# Reading a minibinder's interface with KhpA

The target is the bacterial RNA-binding protein KhpA.

Target sequence: MAEKTPAYQAFLEYVIKSLVDHPDDVRIERKIDEMGVLLSVRINQEDMGQVIGKGGATIKAIRNLVKIIGMKNRARVNLKLEEPVKKEGSGVEDLKI

Starting binder: EDVEEKLERLLSKVDGNLSKKVKDILKSPKKKKRFLKIFKPFFEYDDDFEDLDEDEAEEIVESFIDIVENAQ

The predicted pose of the binder on its target:
């Protein structure tokens, strides 16, 4: 694509991939609406603990840094860590069949 | 160089205990590499460190410490 990734998304992708054991499973989706920017992060199920950290300290720290970059780029950026969809065997996503 | 200058400016805005924690991280080659790996790109995306108030600077420093200390 010719469209450039926003700084806050590029930073988030960089940090998440540096923390996980399965960087190829990292997916970040960006949605923009009237409330701001939502970055939805999907990672390998085995990496959830590393990204969240004890008491949520790691994901909170990542959220804080992303928020700061967002504010400097005039965006309200919210971060959501999603459940990994490719581990579902019930068949509503990719390998449902 | 300029990354270290920016780090020193950031650390001058925070409590001495936080500054000491960062300096201890920088003494470990493994933790130093991870810290700078995150700090350098953050600095490139947010270069207005002189406008940070004390609370913002401490949130940033605490966030870097938490990420480095909780990473492998």
């Amino acid at each position: 694509m010719a469209e450039k990734t926003p700084a806050y998304q590029a930073f988030l992708e960089y940090v998440i991939k540096s923390l996980v054991d399965h960087p190829d499973d990292v997916r970040i989706e960006r949605k923009i609406d009237e409330m701001g920017v939502l970055l939805s992060v999907r990672i390998n199920q085995e990496d959830m603990g590393q990204v969240i950290g004890k008491g949520g300290a790691t994901i909170k720290a990542i959220r804080n840094l992303v928020k700061i970059i967002g504010m400097k780029n005039r965006a309200r950026v919210n971060l959501k860590l999603e459940e990994p969809v490719k581990k579902e065997g019930s068949g509503v996503e990719d390998l449902k069949i | 160089e300029d990354v270290e200058e920016k780090l020193e400016r950031l650390l001058s805005k925070v409590d001495g205990n936080l500054s000491k924690k960062v300096k201890d991280i920088l003494k470990s080659p493994k933790k130093k590499k991870r810290f700078l790996k995150i700090f350098k790109p953050f600095f490139e995306y947010d270069d207005d460190f002189e406008d940070l108030d004390e609370d913002e600077a401490e949130e940033i420093v605490e966030s870097f410490i938490d990420i480095v200390e909780n990473a492998q």

All structures and binding effects here are predictions from modelled interfaces, not measurements.

## Mutant 1

Binder Phe42 rests against target Phe11, Leu65, Ile68 and Ile69, while binder Leu52 and Ala71 only graze KhpA. What do Phe42Met, Leu52Val and Ala71Tyr do?

Prediction: The effect is negative, so the starting design remains the current lead. Tyr71 hydrogen-bonds to the target's Leu19 backbone, but Met42 loses Ile68. An aromatic ring may fill this hydrophobic patch better.

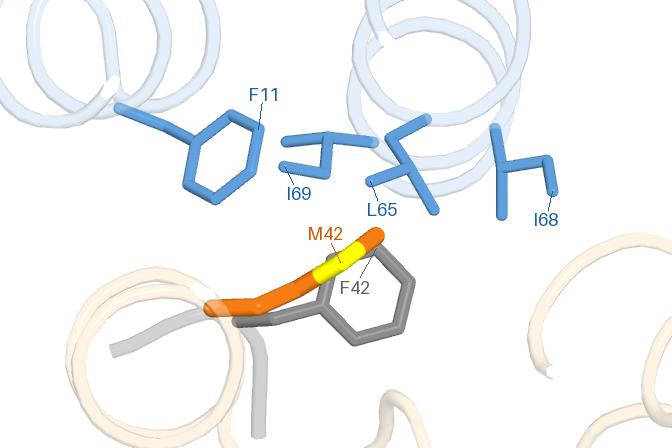
Phe42Met beside target Phe11, Leu65, Ile68 and Ile69, with the old side chain gray, the new orange and target residues blue. In every panel, a dashed line is a polar contact in that particular model; only those that persist from model to model count as bonds in the text.

## Mutant 2

Binder Pro41 touches target Tyr14, and binder Ile60 touches Leu65 and Ile68. How do Pro41Ile and Ile60Val fare?

Prediction: The effect is neutral, and the lead stands. Ile41 adds target Phe11 while the shorter Val60 gives up Ile68, possibly an even trade.

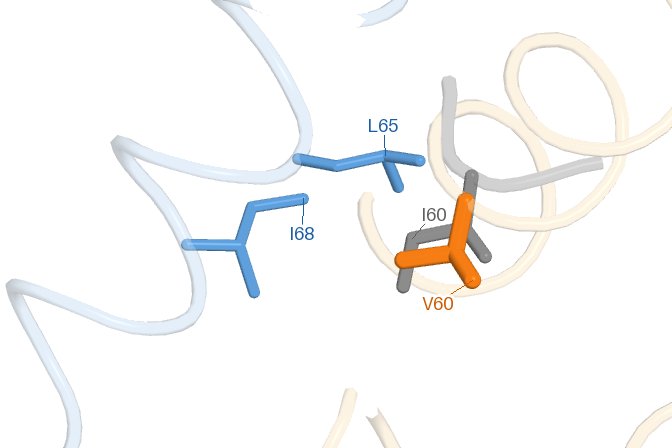
Ile60Val beside target Leu65 and Ile68.

## Mutant 3

Binder Arg34 hydrogen-bonds to the target's Ser18 backbone, Ser63 meets target Ala61 and Leu65, and Gln72 brushes target Gln50. What follows from Arg34Leu, Ser63Thr and Gln72Asn?

Prediction: The mutant is computed to be unfavorable. Leu34 trades the hydrogen bond for contact with target Leu19, and Thr63 keeps serine's partners. Weakened packing elsewhere, against target Phe11, Tyr14 and Leu65, may explain the decline.

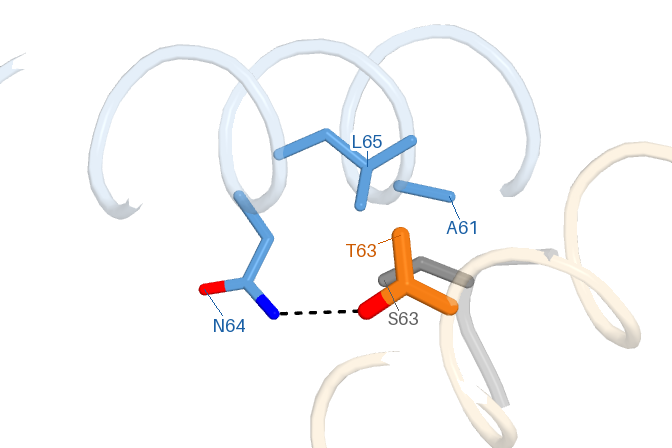
Ser63Thr beside target Ala61, Asn64 and Leu65.

## Mutant 4

Binder Pro41 lies against target Tyr14, and binder Phe64 against Leu65. What about Pro41Ala with Phe64Ile?

Prediction: The effect is positive, giving a new lead. Ala41 reaches target Phe11 as well as Tyr14, Ile64 only grazes Leu65, and binder Asp48 gains a salt bridge to Lys72. Removing proline may relax the binder's third helix, though neither substitution is tested alone.

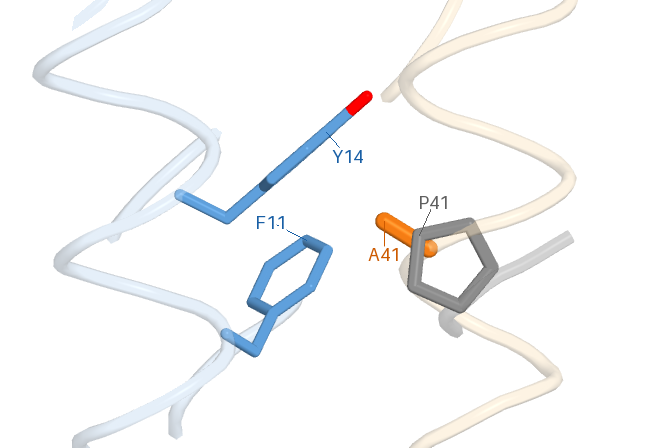
Pro41Ala beside target Phe11 and Tyr14.

## Mutant 5

Binder Ile38 contacts target Phe11, while binder Asp66 skims Ala57, Thr58 and Ala61. What do Ile38Leu and Asp66Thr bring?

Prediction: The pair is computed to be favorable and is carried forward. Leu38 shifts to target Val15, and Thr66 settles against Ala57 and Ala61. Those methyl groups plausibly suit threonine better than a carboxylate.

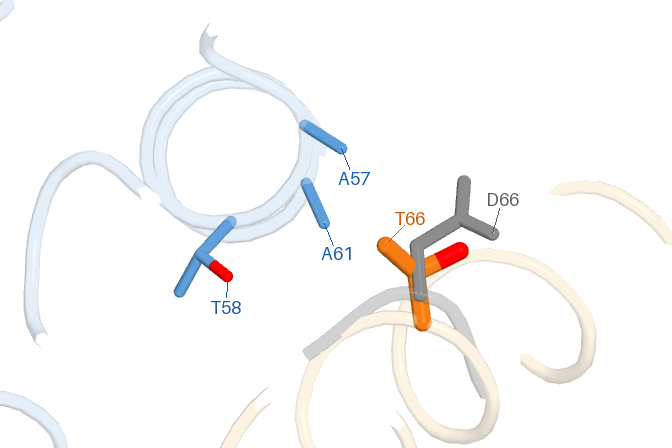
Asp66Thr beside target Ala57, Thr58 and Ala61.

## Mutant 6

Binder Tyr45 covers target Ala7, Ala10, Phe11 and Ile69, binder Lys37 grazes Tyr14, and Gln72 has no steady partner. How do Lys37Arg, Tyr45Ala and Gln72Asn compare with the current lead?

Prediction: Little changes, and the lead stays. Ala45 retains only target Ala7 and Ile69, while binder Asn72 and Asn70 hydrogen-bond to Gln50 and Thr58, respectively. Either the ring contributes little or these bonds compensate.

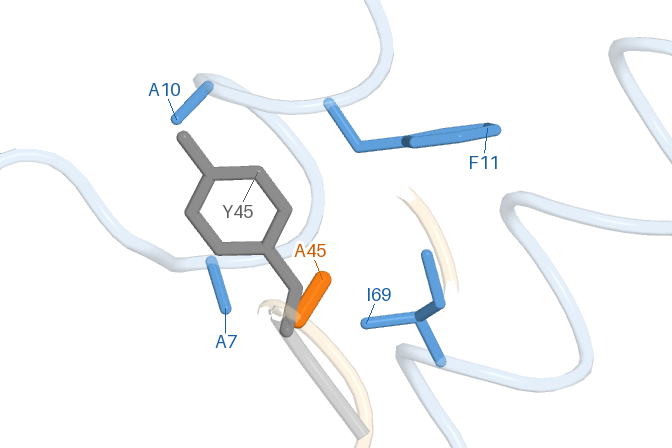
Tyr45Ala beside target Ala7, Ala10, Phe11 and Ile69.

## Mutant 7

Binder Leu38 touches target Val15, Glu56 forms a salt bridge with target Lys72, and Ile60 skims target Leu65 and Ile68. What happens with Leu38Phe, Glu56Ser and Ile60Leu?

Prediction: The effect is negative. Phe38 adds target Ser18, but Ser56 cannot keep the salt bridge, and binder Ala41 loses Phe11. The missing charge and the bulkier ring are both plausible causes.

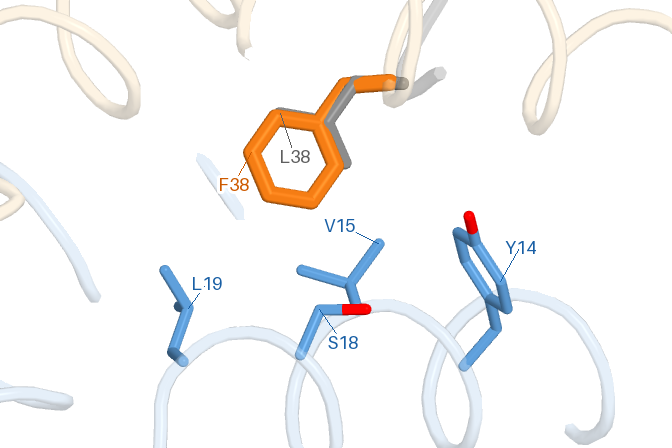
Leu38Phe beside target Tyr14, Val15, Ser18 and Leu19.

## Mutant 8

Binder Leu7 has no lasting target contact, and binder Glu59 leans on target Ile68. What do Leu7Ile and Glu59Leu do?

Prediction: They are computed to be unfavorable. Leu59 touches target Asn64 and Ile68, while binder Arg34 loses its hydrogen bond. The contacts offer no clear explanation, and Ile7 might disturb the binder's own fold.

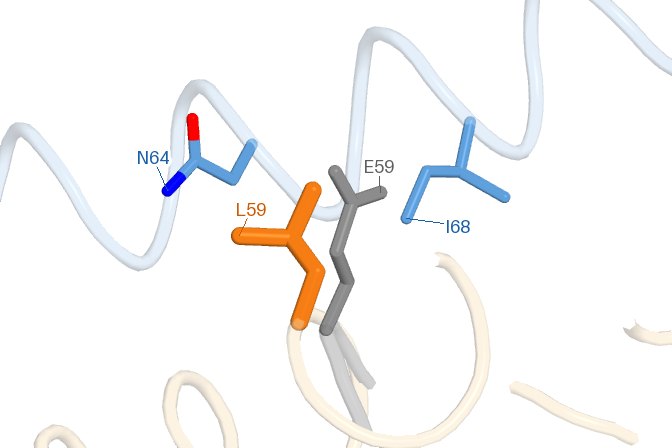
Glu59Leu beside target Asn64 and Ile68.

## Mutant 9

Binder Asp46 meets target Lys72, Ile67 nestles among target Leu19, Ala61 and Ile62, and Ala71 grazes that leucine. What comes of Asp46Gln, Ile67Arg and Ala71Phe?

Prediction: The effect is strongly negative, and the binder can no longer be placed reliably. Forcing charged Arg67 into a hydrophobic site is a likely cause, but there are no dependable contacts to confirm it.

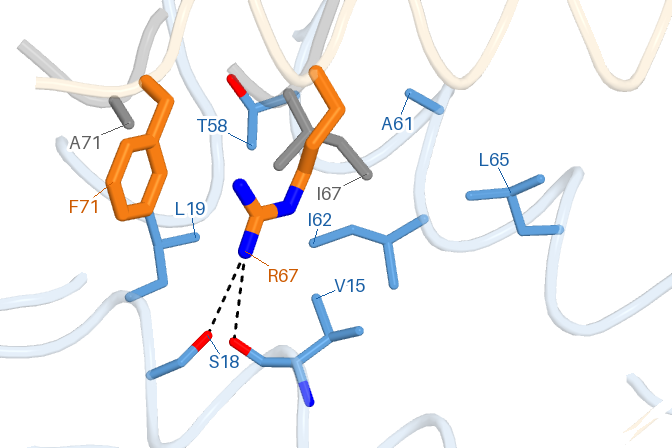
Ile67Arg and Ala71Phe near target Val15, Ser18, Leu19, Thr58, Ala61, Ile62 and Leu65.

## Mutant 10

Binder Lys37 still grazes target Tyr14, Tyr45 covers the patch around target Phe11, and Asp46 meets target Lys72. What if Lys37Arg and Tyr45Ala come with Asp46Val?

Prediction: The effect is positive, and this becomes the lead. Val46 touches target Ile69 as well as Lys72, and the Ala45 backbone hydrogen-bonds to target Asn73. Mutant 6 shared the other two substitutions without a gain, which points to valine's hydrophobic contact, although that mutant also carried Gln72Asn.

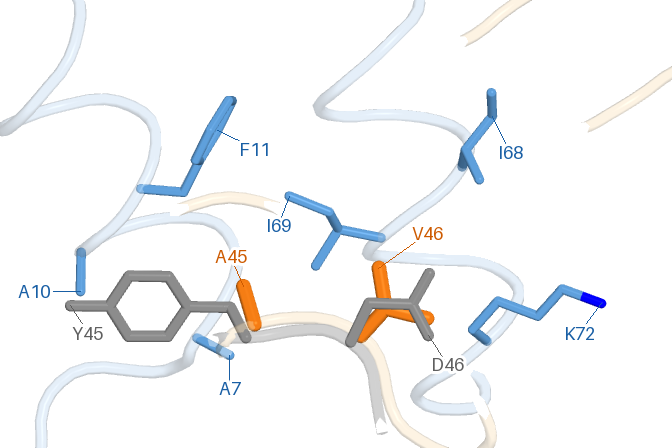
Tyr45Ala and Asp46Val beside target Ala7, Ala10, Phe11, Ile68, Ile69 and Lys72.

## Mutant 11

Binder Ala45 touches target Ala7 and Ile69 and bonds to Asn73, Glu59 touches target Asn64, and Thr66 touches target Ala57 and Ala61. How do Ala45Met, Glu59Trp and Thr66Ser fare?

Prediction: The combination is computed to be highly unfavorable. Met45 adds target Ala10 and Phe11 but loses the backbone bond, Trp59 moves to Ile68, and Ser66 loosens its hold. Added bulk and the loss of threonine's methyl group may both hurt.

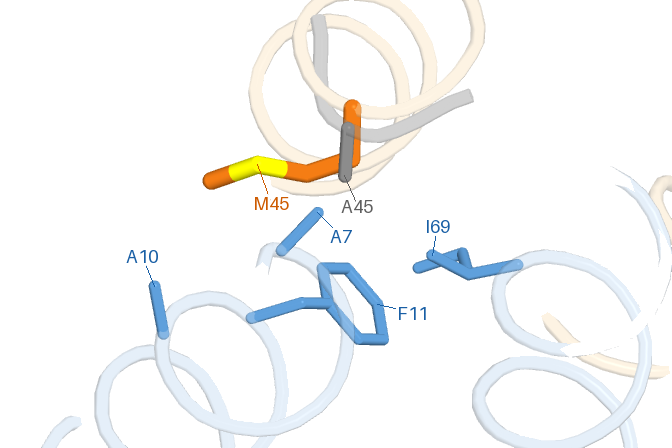
Ala45Met beside target Ala7, Ala10, Phe11 and Ile69.

## Mutant 12

Binder Asp2 has no steady partner, Asp47 skims target Lys72 and Asn73, and Gln72 brushes target Gln50. What do Asp2Thr, Asp47Glu and Gln72Asn offer?

Prediction: The effect is positive, and all three are kept. Thr2 and Glu47 make little or no contact, but Asn72 hydrogen-bonds to target Gln50. That bond may help, though it brought no net gain in mutant 6.

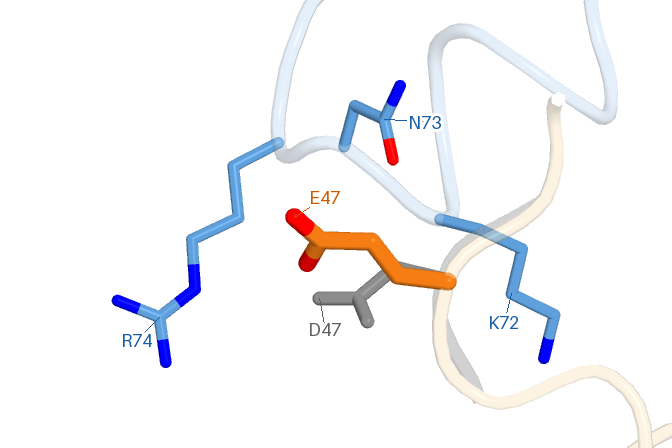
Asp47Glu beside target Lys72, Asn73 and Arg74.

## Mutant 13

Binder Ile60 contacts target Leu65 and Ile68, while Lys21 and Glu62 have no steady partners. What about Lys21Arg, Ile60Val and Glu62Ser?

Prediction: The effect is negligible, so the lead stands. Val60 keeps both contacts, suggesting that either branched side chain serves.

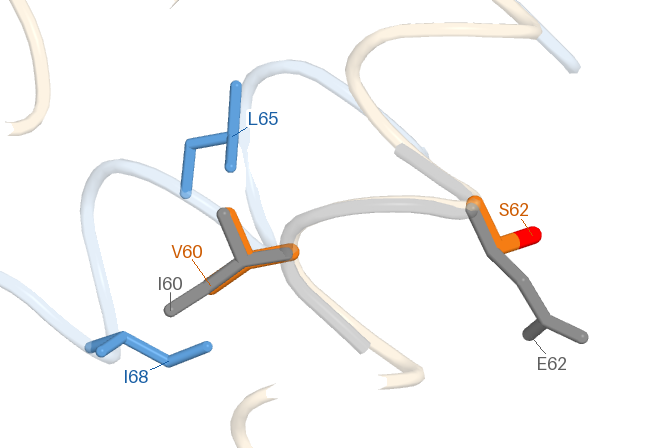
Ile60Val and Glu62Ser, with target Leu65 and Ile68.

## Mutant 14

Neither Lys21 nor Glu58 of the binder engages KhpA steadily. What follows from Lys21Arg and Glu58Asp?

Prediction: The pair is computed to be neutral and is not kept. Both preserve charge and stay off the interface, which probably explains it.

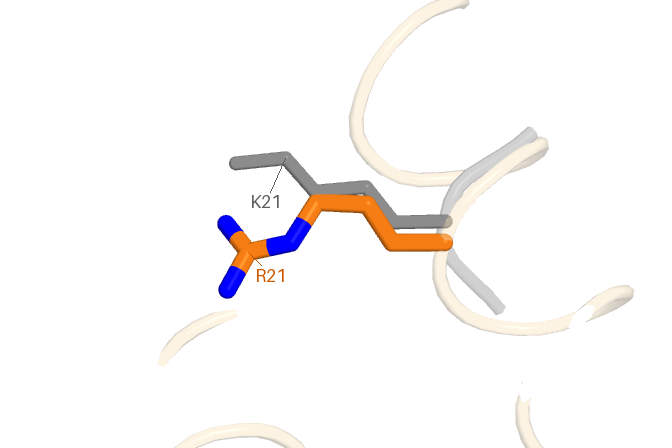
Lys21Arg, with no target residue near enough to draw.

## Mutant 15

Binder Ala45 touches target Ile69, and binder Ile60 touches Leu65 and Ile68. What do Ala45Leu and Ile60Lys do?

Prediction: The effect is sharply negative. Leu45 adds target Ala7 and Phe11, but Lys60 loses Leu65, and binder Glu56 and Asn72 lose their polar links. A charge on this hydrophobic surface is probably costly, and Leu45 may contribute.

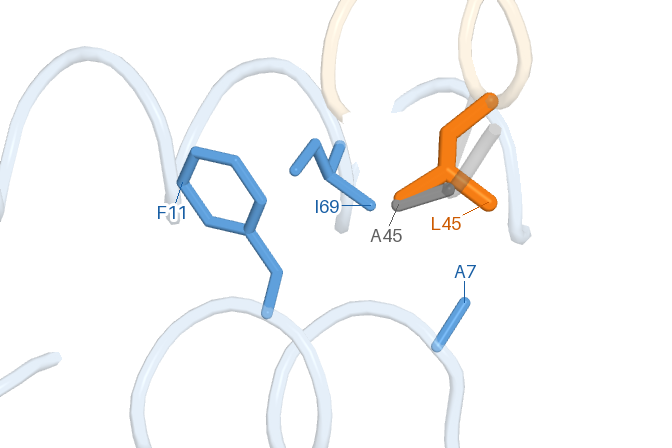
Ala45Leu beside target Ala7, Phe11 and Ile69.

## Mutant 16

Binder Lys21 lacks a steady partner, Arg34 now only skims target Ser18 and Leu19, and Glu47 grazes target Asn73. How do Lys21Arg, Arg34Leu and Glu47Pro fare?

Prediction: There is no appreciable effect, and the lead stays. Pro47 rests against target Lys72 and Asn73, while Leu34 remains marginal. These peripheral positions seem tolerant.

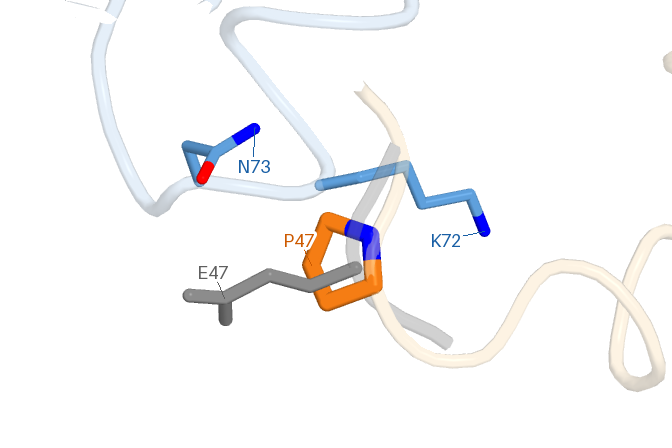
Glu47Pro beside target Lys72 and Asn73.

## Mutant 17

Binder Ala45 meets target Ile69, Glu56 pairs with target Lys72, and Ala71 brushes target Leu19 and Gln50. What comes of Ala45Glu, Glu56Gly and Ala71Pro?

Prediction: The mutant is computed to be very unfavorable. Glu45 puts a charge against target Ala7 and Ile69, Gly56 and Pro71 lose contact, and binder Asp51 takes over the salt bridge. Glycine and proline may also unsettle the binder's fourth helix.

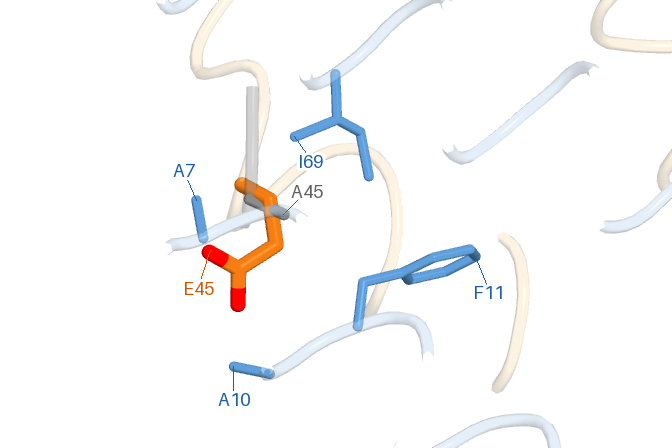
Ala45Glu beside target Ala7, Ala10, Phe11 and Ile69.

## Mutant 18

Binder Arg34 skims target Ser18 and Leu19, Leu38 contacts target Phe11, and Glu59 grazes target Asn64, Lys67 and Ile68. What happens with Arg34His, Leu38Tyr and Glu59Arg?

Prediction: The effect is negative. Tyr38 leaves Phe11 for target Tyr14, Val15 and a hydrogen bond to Ser18, while His34 and Arg59 make little or no contact. As in mutant 7, a ring may fit poorly at position 38, and target Lys67 may repel Arg59.

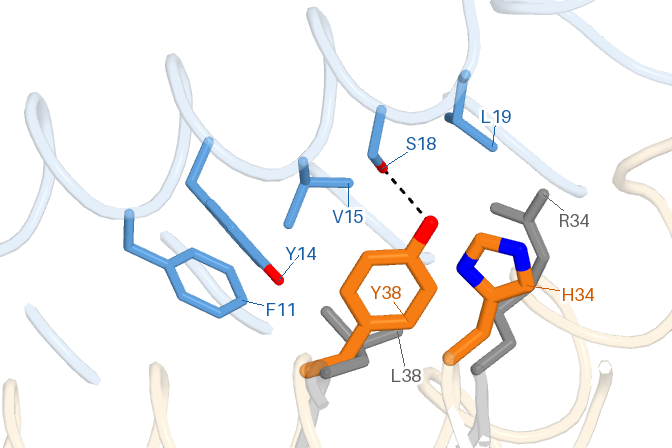
Leu38Tyr and Arg34His near target Phe11, Tyr14, Val15, Ser18 and Leu19.

## What KhpA wants from a binder

The best design is mutant 12, which also inherits the substitutions of mutants 4, 5 and 10. Its interface is modelled with confidence, and it is predicted to bind far better than the start.

Final binder: ETVEEKLERLLSKVDGNLSKKVKDILKSPKKKKRFLRLFKAFFEAVEDFEDLDEDEAEEIVESIITIVENAN

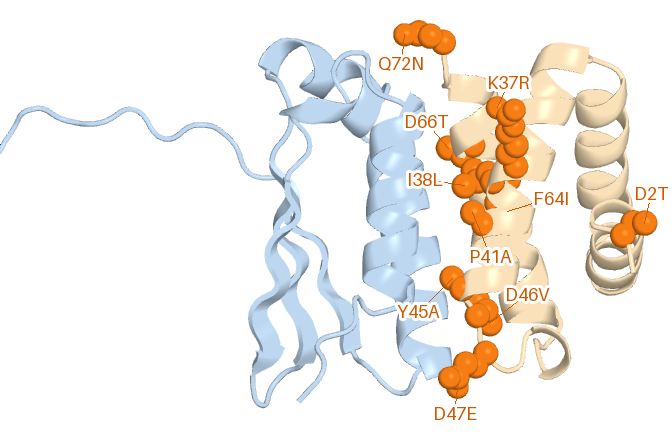
The final complex, with the target pale blue, the binder pale orange and side chains that differ from the start as orange spheres.

The predictions favor hydrophobic coverage of the target's helices. Binder Phe42 spans target Phe11, Leu65, Ile68 and Ile69, flanked by aliphatic Leu38 and Val46 and small Ala41 and Ala45. On the next binder helix, isoleucine or valine at 60 and Ile64 meet target Leu65, Ser63 and Thr66 sit against Ala61, and Ile67 fills the site between Leu19, Ala61 and Ile62.

At the rim they favor polar partners: binder Glu56 for target Lys72, Asn70 for Thr58 and Gln50, and Asn72 for Gln50.

They disfavor charges at binder positions 45, 60 and 67, rings at 38 and 71, enlarging Ala45, and replacing Glu56 or Glu59. Because these substitutions always came with others, each warning is an inference.